# Fitting a minibinder to the loop and helix of a YCII-related protein

How does a small protein hold a surface that is part oily and part charged? This site, on a YCII-related domain-containing protein from Actinomycetes, set aromatic and aliphatic side chains beside a polar, acidic loop. A binder had to cover the former while compensating for any water it stripped from the latter.

The target sequence: MGKYMVVYTGLPGQDEDPAEVRAAWERWFQELGAAVTDPGDVFTAGRTVATDGSSSDGTRTKLTGYTMLEADDLDAAVAMAAKCPGLANAAIEVYASVPLDSL

The starting minibinder, of 90 residues: QRRKLSSEEFDRRFEEVFPGEDTRPLVEAYLAFRRVALDPDNDDDEELDREFYEAVRLAKQLPPPDKMTLLMYAVDLYQRRKEELKKKRQ

Structure prediction before any mutation:
């Protein structure tokens, strides 16, 4: 079992039916059940901090949110993500993590 | 699909997602935000920010499918309007 981050880059269009979008997210979270360790957040804003510590508005990559999963391996996490409703608007990314407190 | 909605149809469908009395303040806050964000003559960044973040504050308590849905729509509209206002000032 490992820890995986699903990262979103898309958002629904203002003409997409919100009841249908909501139902799709509900089905996905329900199907995954306990594998969803953190359903995540939606990002509202971003700034870039440069290597000299200065900052500016905006980000190079427009990430829109994330969800955390527990899965047996990266292929299993990708299979879960392949059913994510976020794919309707953009590709999503799945990252494997190494816990900092593991020995 | 033939599920592209007008602004008025969107508002009605959004209310149907949250039909109870306990979500009425959220529905009202989100629709108030939409009215501000969709008004092409309203250039007030501070009002836009206040209305957006009030809707976000109320959405924090929602179950994950509801929260993901509401916040993604809200963020899309907010970002589009902020970009429009930035371009107007060039």
């Amino acid at each position: 079992m490992g820890k995986y981050m699903v990262v979103y880059t898309g958002l629904p269009g203002q003409d997409e039916d919100p009841a249908e979008v909501r139902a799709a997210w509900e089905r996905w979270f329900q199907e995954l059940g306990a594998a969803v360790t953190d359903p995540g957040d939606v990002f509202t804003a971003g700034r870039t901090v440069a290597t000299d510590g200065s900052s500016s508005d905006g980000t190079r990559t427009k990430l829109t949110g994330y969800t955390m999963l527990e899965a047996d391996d990266l292929d299993a996490a990708v299979a879960m993500a392949a059913k994510c409703p976020g794919l309707a608007n953009a590709a999503i990314e799945v990252y494997a993590s190494v816990p900092l407190d593991s020995l | 699909q033939r599920r592209k909605l007008s602004s008025e149809e969107f508002d009605r469908r959004f209310e149907e997602v949250f039909p109870g009395e306990d979500t009425r303040p959220l529905v009202e806050a989100y629709l108030a935000f939409r009215r501000v964000a969709l008004d092409p003559d309203n250039d007030d960044d501070e009002e836009l920010d206040r209305e957006f973040y009030e809707a976000v504050r109320l959405a924090k308590q929602l179950p994950p499918p509801d929260k993901m849905t509401l916040l993604m729509y809200a963020v899309d509209l907010y970002q589009r309007r902020k970009e429009e206002l930035k371009k107007k000032r060039q």

All structures here were computed, as was every verdict on whether an edit helped, hurt or preserved binding; nothing was measured.

The binder laid its helix 4 across the target's Y8, L11, W25 and V42, while its N-terminal loop and helix 1 met the target's D15 to P18. Each design was built on, and compared with, the reference, meaning the best design up to that point. Edits always name binder residues.

## 1. F14W

F14W was predicted to leave binding about the same. In helix 1, either ring rested against the target's P18, and the larger indole found no additional partner. The starting design remained the reference.

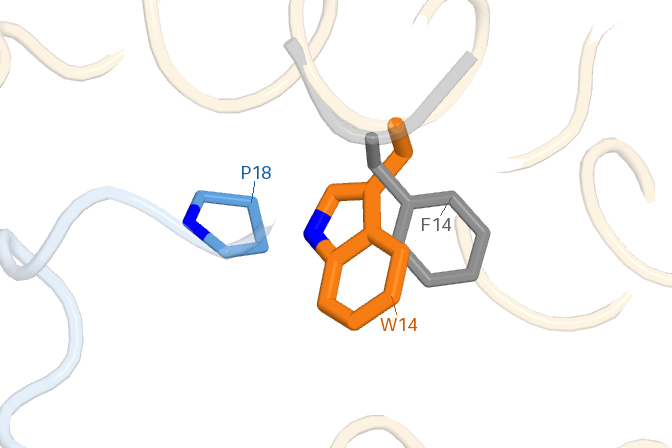
F14W beside the target's P18, with the old side chain gray, the new one orange and target residues blue. The close-ups each come from a single predicted structure, whose polar contacts are dashed; the text counts only contacts that most of the models share.

## 2. K4H and D66F

With K4H and D66F, the design was predicted to bind worse. Histidine in the N-terminal loop added a hydrogen bond to the target's D15. In helix 4, phenylalanine still touched the target's R22 but could not replace aspartate's salt bridge. That loss was a plausible cause, though neither edit was tested alone.

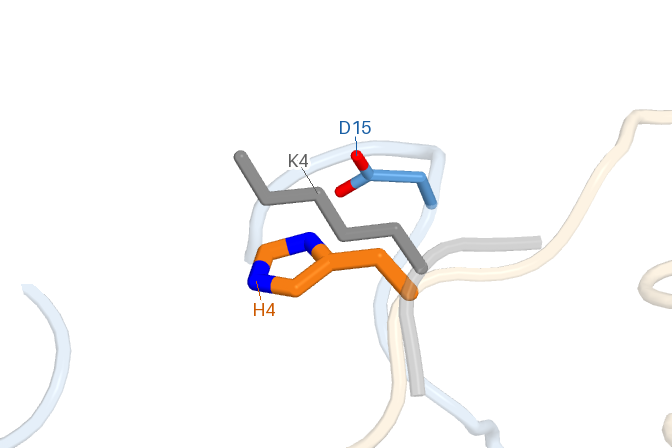
K4H next to the target's D15.

## 3. M68V and M72K

M68V and M72K made the design far less likely to bind, by the model. Both helix 4 methionines had nestled against the target's Y8, W25 and V42. The variant could not be placed reliably, so its contacts were unknown. Shortening one side chain and charging the other probably spoiled the fit to this oily patch.

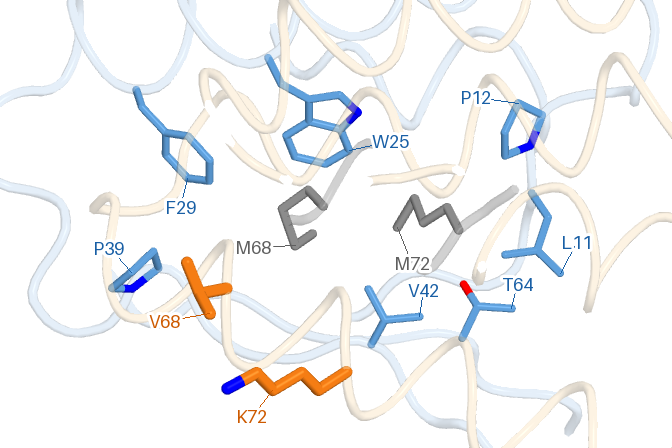
M68V and M72K, overlaid on the earlier pose, with the target's L11, P12, W25, F29, P39, V42 and T64.

## 4. F10Q and P64T

F10Q with P64T brought little change in predicted binding. In helix 1, glutamine traded contact with the target's P18 for hydrogen bonds to the backbone of Q14 and E16. In helix 4, threonine gave up proline's hold on the target's F29 and P39. Gains and losses may have cancelled, and the pair was not kept.

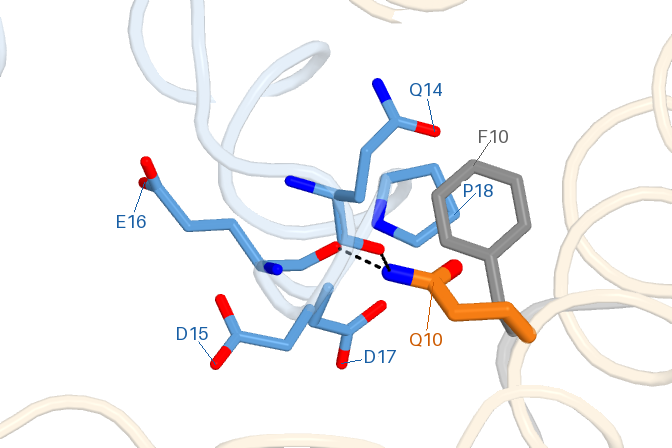
F10Q near the target's Q14 through P18.

## 5. K4R

K4R was predicted to bind about as well as the reference. Arginine formed a salt bridge with the target's D15, which lysine had simply leaned on. An exposed ion pair competes with water, perhaps explaining why it earned so little. Lysine stayed.

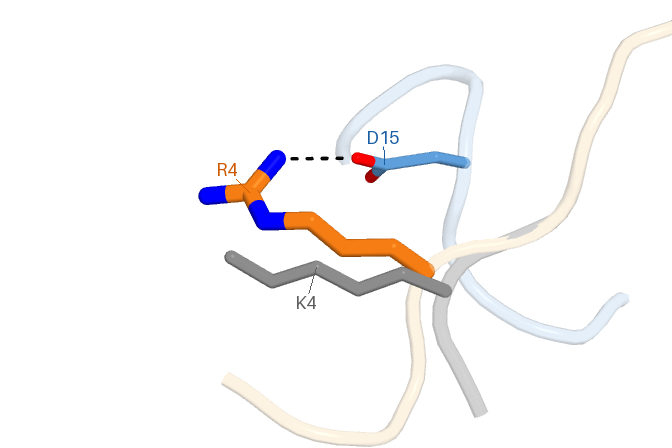
K4R with the target's D15.

## 6. M72I

M72I was predicted to impair binding severely. Isoleucine still met the target's L11, P12 and W25 but missed Y8 and V42, and the binder's M68 also lost Y8. Both side chains are hydrophobic, so shape was the likely issue: methionine's long, flexible chain reached where a beta-branched one did not.

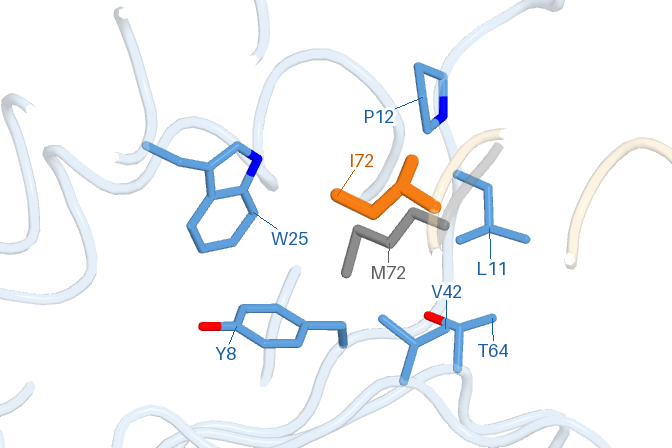
M72I among the target's Y8, L11, P12, W25, V42 and T64.

## 7. R3L and D76S

For R3L with D76S, predicted binding was essentially unchanged. Leucine in the N-terminal loop surrendered a salt bridge to the target's D17 and only grazed D15. Serine in helix 4 moved its hydrogen bond from the target's Q14 to the backbone of P12. Both original bonds seemed replaceable here, but the reference stood.

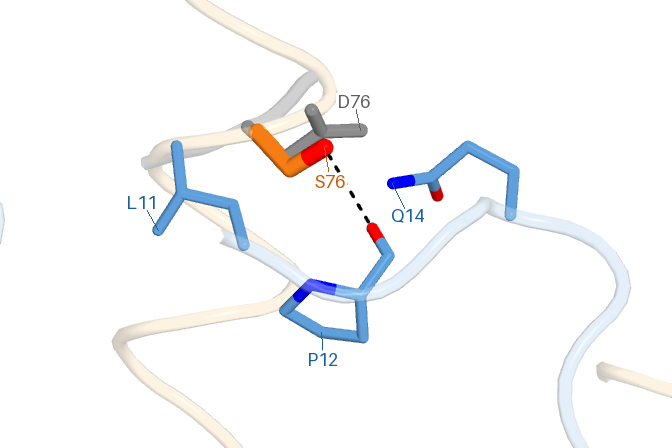
D76S beside the target's L11, P12 and Q14.

## 8. E21P and P65A

The design carrying E21P and P65A was predicted to bind better and became the reference. Position 21, in helix 2, had no lasting contact with the target before or after. Alanine in helix 4 kept the target's W25 and E26 but lost F29. The contacts did not explain the gain; a subtle change in the binder's shape was possible, through either edit.

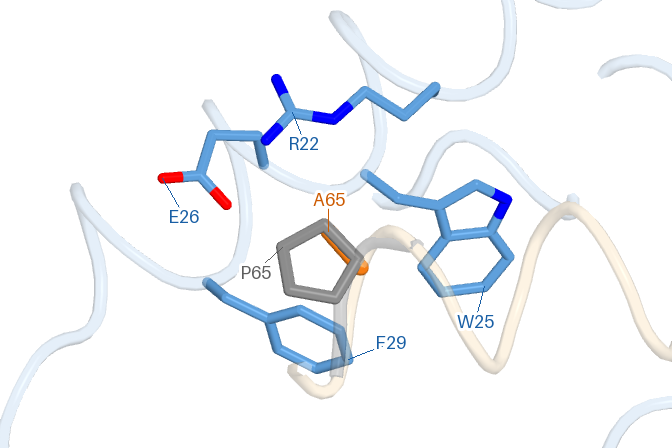
P65A facing the target's R22, W25, E26 and F29.

## 9. K4E

K4E was predicted to impair binding. Glutamate lay against the target's D15 as lysine had, but now put like charges close together. Since arginine had been tolerated, repulsion from this acidic loop was the natural reading.

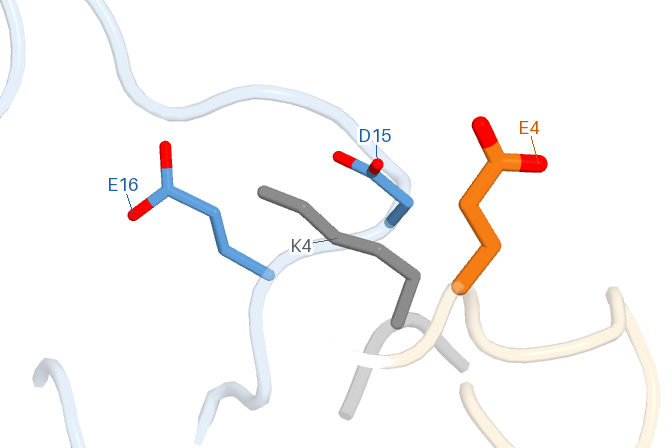
K4E near the target's D15 and E16.

## 10. L77F and R80K

L77F and R80K, both in helix 4, gave a design predicted to bind much worse. Phenylalanine touched the target's Q14 as leucine had, and position 80 stayed out of regular contact. However, the binder's R34, Y73 and D76 all lost their hydrogen bonds to Q14. The bulky ring may have displaced that glutamine, although R80K could have contributed.

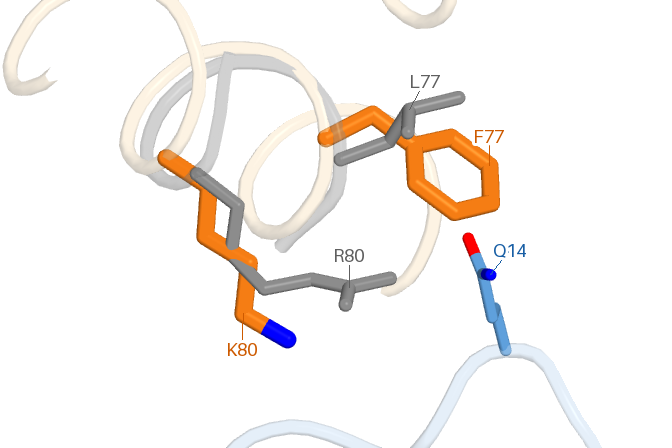
L77F and R80K with the target's Q14.

## 11. P64G and L71I

By the model, P64G with L71I was less likely to bind. Glycine lost the target's F29 and P39, while isoleucine, further along helix 4, retained V42. Threonine had shed the same contacts in design 4 without a net penalty, so glycine's flexibility or isoleucine's branching may have mattered more.

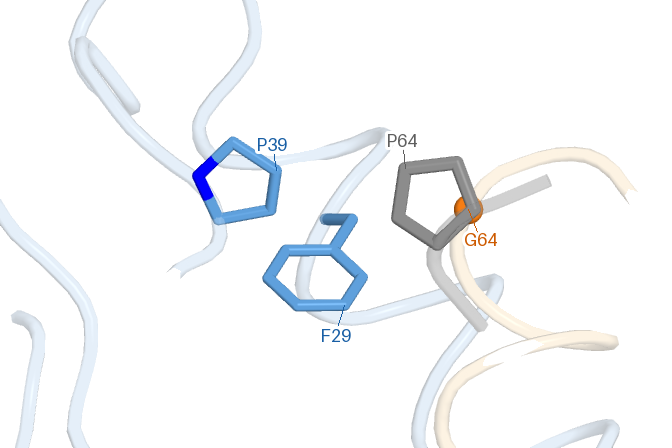
P64G opposite the target's F29 and P39.

## 12. M68F

M68F was predicted to bind worse. The ring kept methionine's contacts with the target's Y8 and W25 and added F29 and the stretch from P39 to V42. Touching more did not mean fitting better: the rigid ring may have crowded the site or shielded polar groups from water.

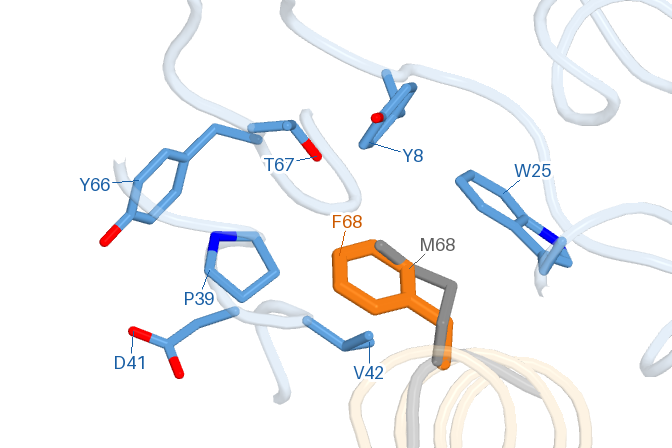
M68F amid the target's Y8, W25, P39, D41, V42, Y66 and T67.

## 13. R80F

R80F made the design much less likely to bind, by the model. Neither side chain consistently touched the target, and the small shifts elsewhere offered no clear explanation. Arginine may have supported the binder's fold or favored the acidic target from a distance.

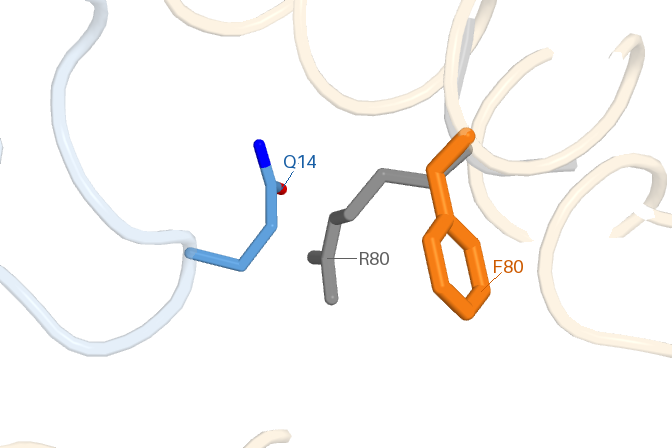
R80F and the target's Q14.

## 14. D66Y and L77Q

Together, D66Y and L77Q were predicted to impair binding. Tyrosine lay against the target's R22 without the salt bridge, echoing design 2. Glutamine kept contact with the target's Q14 but put a polar group in leucine's place. Either edit could have been responsible.

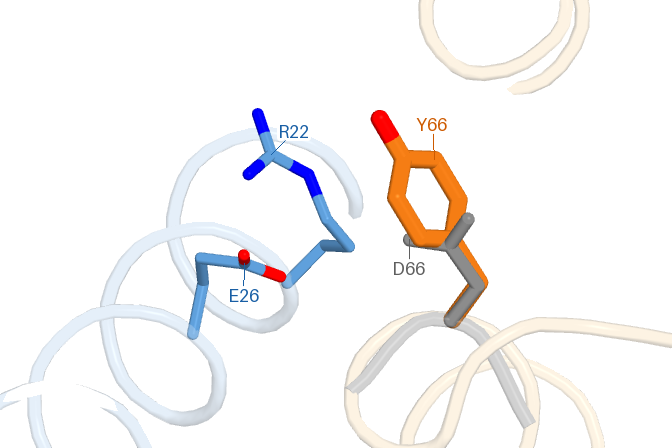
D66Y with the target's R22 and E26.

## 15. Y73F

Y73F was predicted to improve binding, and this design became the reference. The helix 4 ring still sat among the target's P12, E16, P18 and V21, and the backbone bond to Q14 survived. Removing the hydroxyl cost a hydrogen bond to the target's E16 backbone, but contact with G13 appeared. Perhaps that bond had never repaid the cost of taking the hydroxyl out of water.

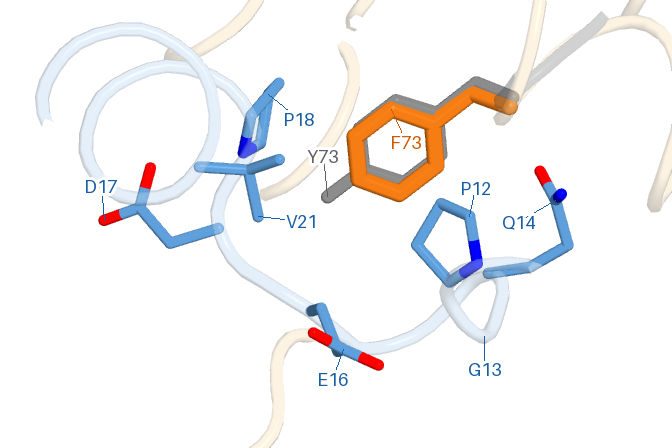
Y73F among the target's P12, G13, Q14, E16, D17, P18 and V21.

## 16. K4Y and R34Y

K4Y with R34Y was predicted to bind far worse. In helix 2, tyrosine preserved arginine's hydrogen bond to the target's Q14. At position 4, contact shifted from the target's D15 to Q14, and the binder's L5 lost its backbone bond to D15. A dislodged N-terminal loop and the removal of positive charge were both possible causes.

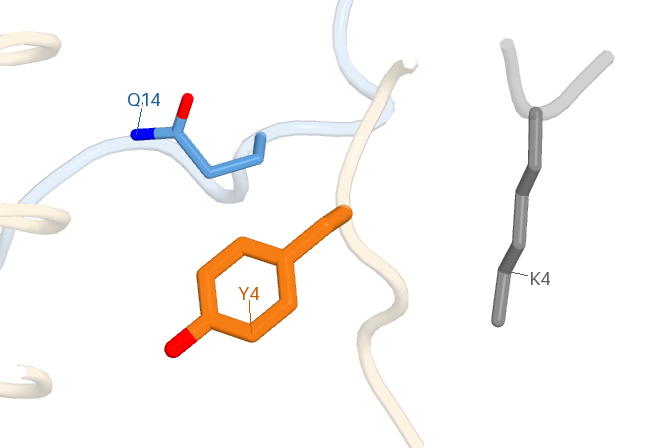
K4Y near the target's Q14, with the old binder overlaid on the new pose.

## 17. L77V

With L77V, the model judged binding less likely. Valine still touched the target's Q14, so the contacts alone gave no reason. Being shorter and less suited to helices than leucine, it may have offered poorer support.

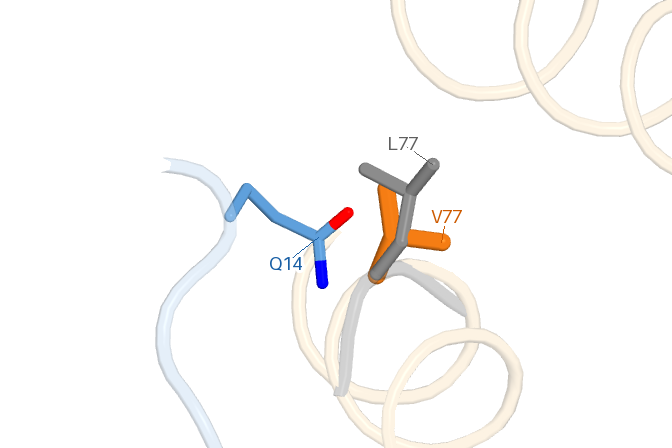
L77V beside the target's Q14.

## 18. L77K

L77K was predicted to bind worse. Lysine left the target's Q14 and merely brushed D15, while the binder's R34 and F73 lost their hydrogen bonds to Q14. Taken with the other edits here, this suggested that leucine's size and shape helped seat that glutamine.

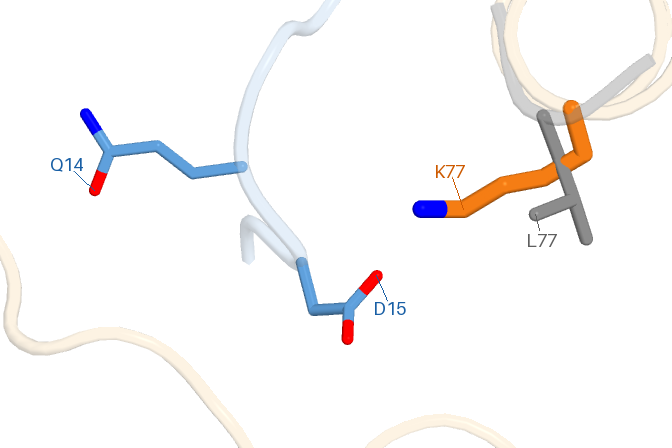
L77K near the target's Q14 and D15.

## 19. R34Y and D76S

R34Y and D76S were predicted to impair binding greatly. Tyrosine both touched and hydrogen-bonded to the target's Q14, while serine again switched from Q14 to the P12 backbone. D76S had been tolerated in design 7, and R34Y had featured in another large predicted drop. Suspicion therefore fell on losing arginine, though that edit was never isolated.

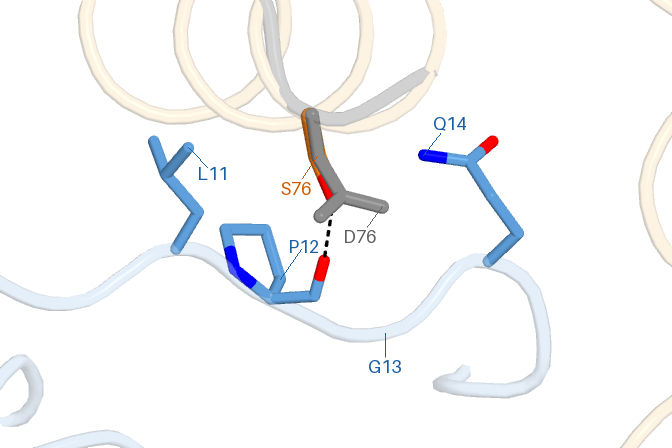
D76S with the target's L11, P12, G13 and Q14.

## What the target asked of a binder

Design 15 was the best overall, carrying E21P, P65A and Y73F. It was predicted to bind better than the start, with a confidently modelled interface.

Its sequence: QRRKLSSEEFDRRFEEVFPGPDTRPLVEAYLAFRRVALDPDNDDDEELDREFYEAVRLAKQLPPADKMTLLMFAVDLYQRRKEELKKKRQ

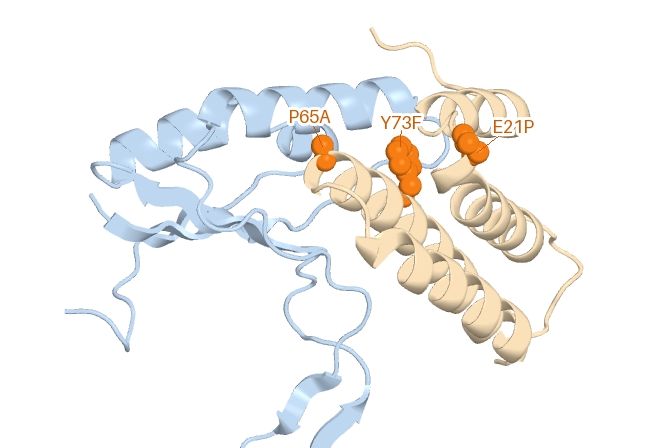
The final complex, with the target pale blue, the binder pale orange and side chains that differ from the start as orange spheres.

The predictions favored an interface carried by helix 4. Flexible methionines at binder positions 68 and 72 covered the patch around the target's Y8, with a plain aromatic ring at 73 beside the target's P12 and V21. Leucine at 77, and probably arginine at 34, suited the target's Q14. Lysine or arginine at binder position 4 matched the target's D15. Evidence for aspartate at 66, opposite the target's R22, and for proline at 21 with alanine at 65 came only from paired edits.

The predictions argued against branching at binder position 72, a ring at 68, an acid at 4 and replacing leucine at 77. They also favored keeping R80 despite its lack of direct contact. Across this site, side-chain shape and charge appeared to matter more than added contacts.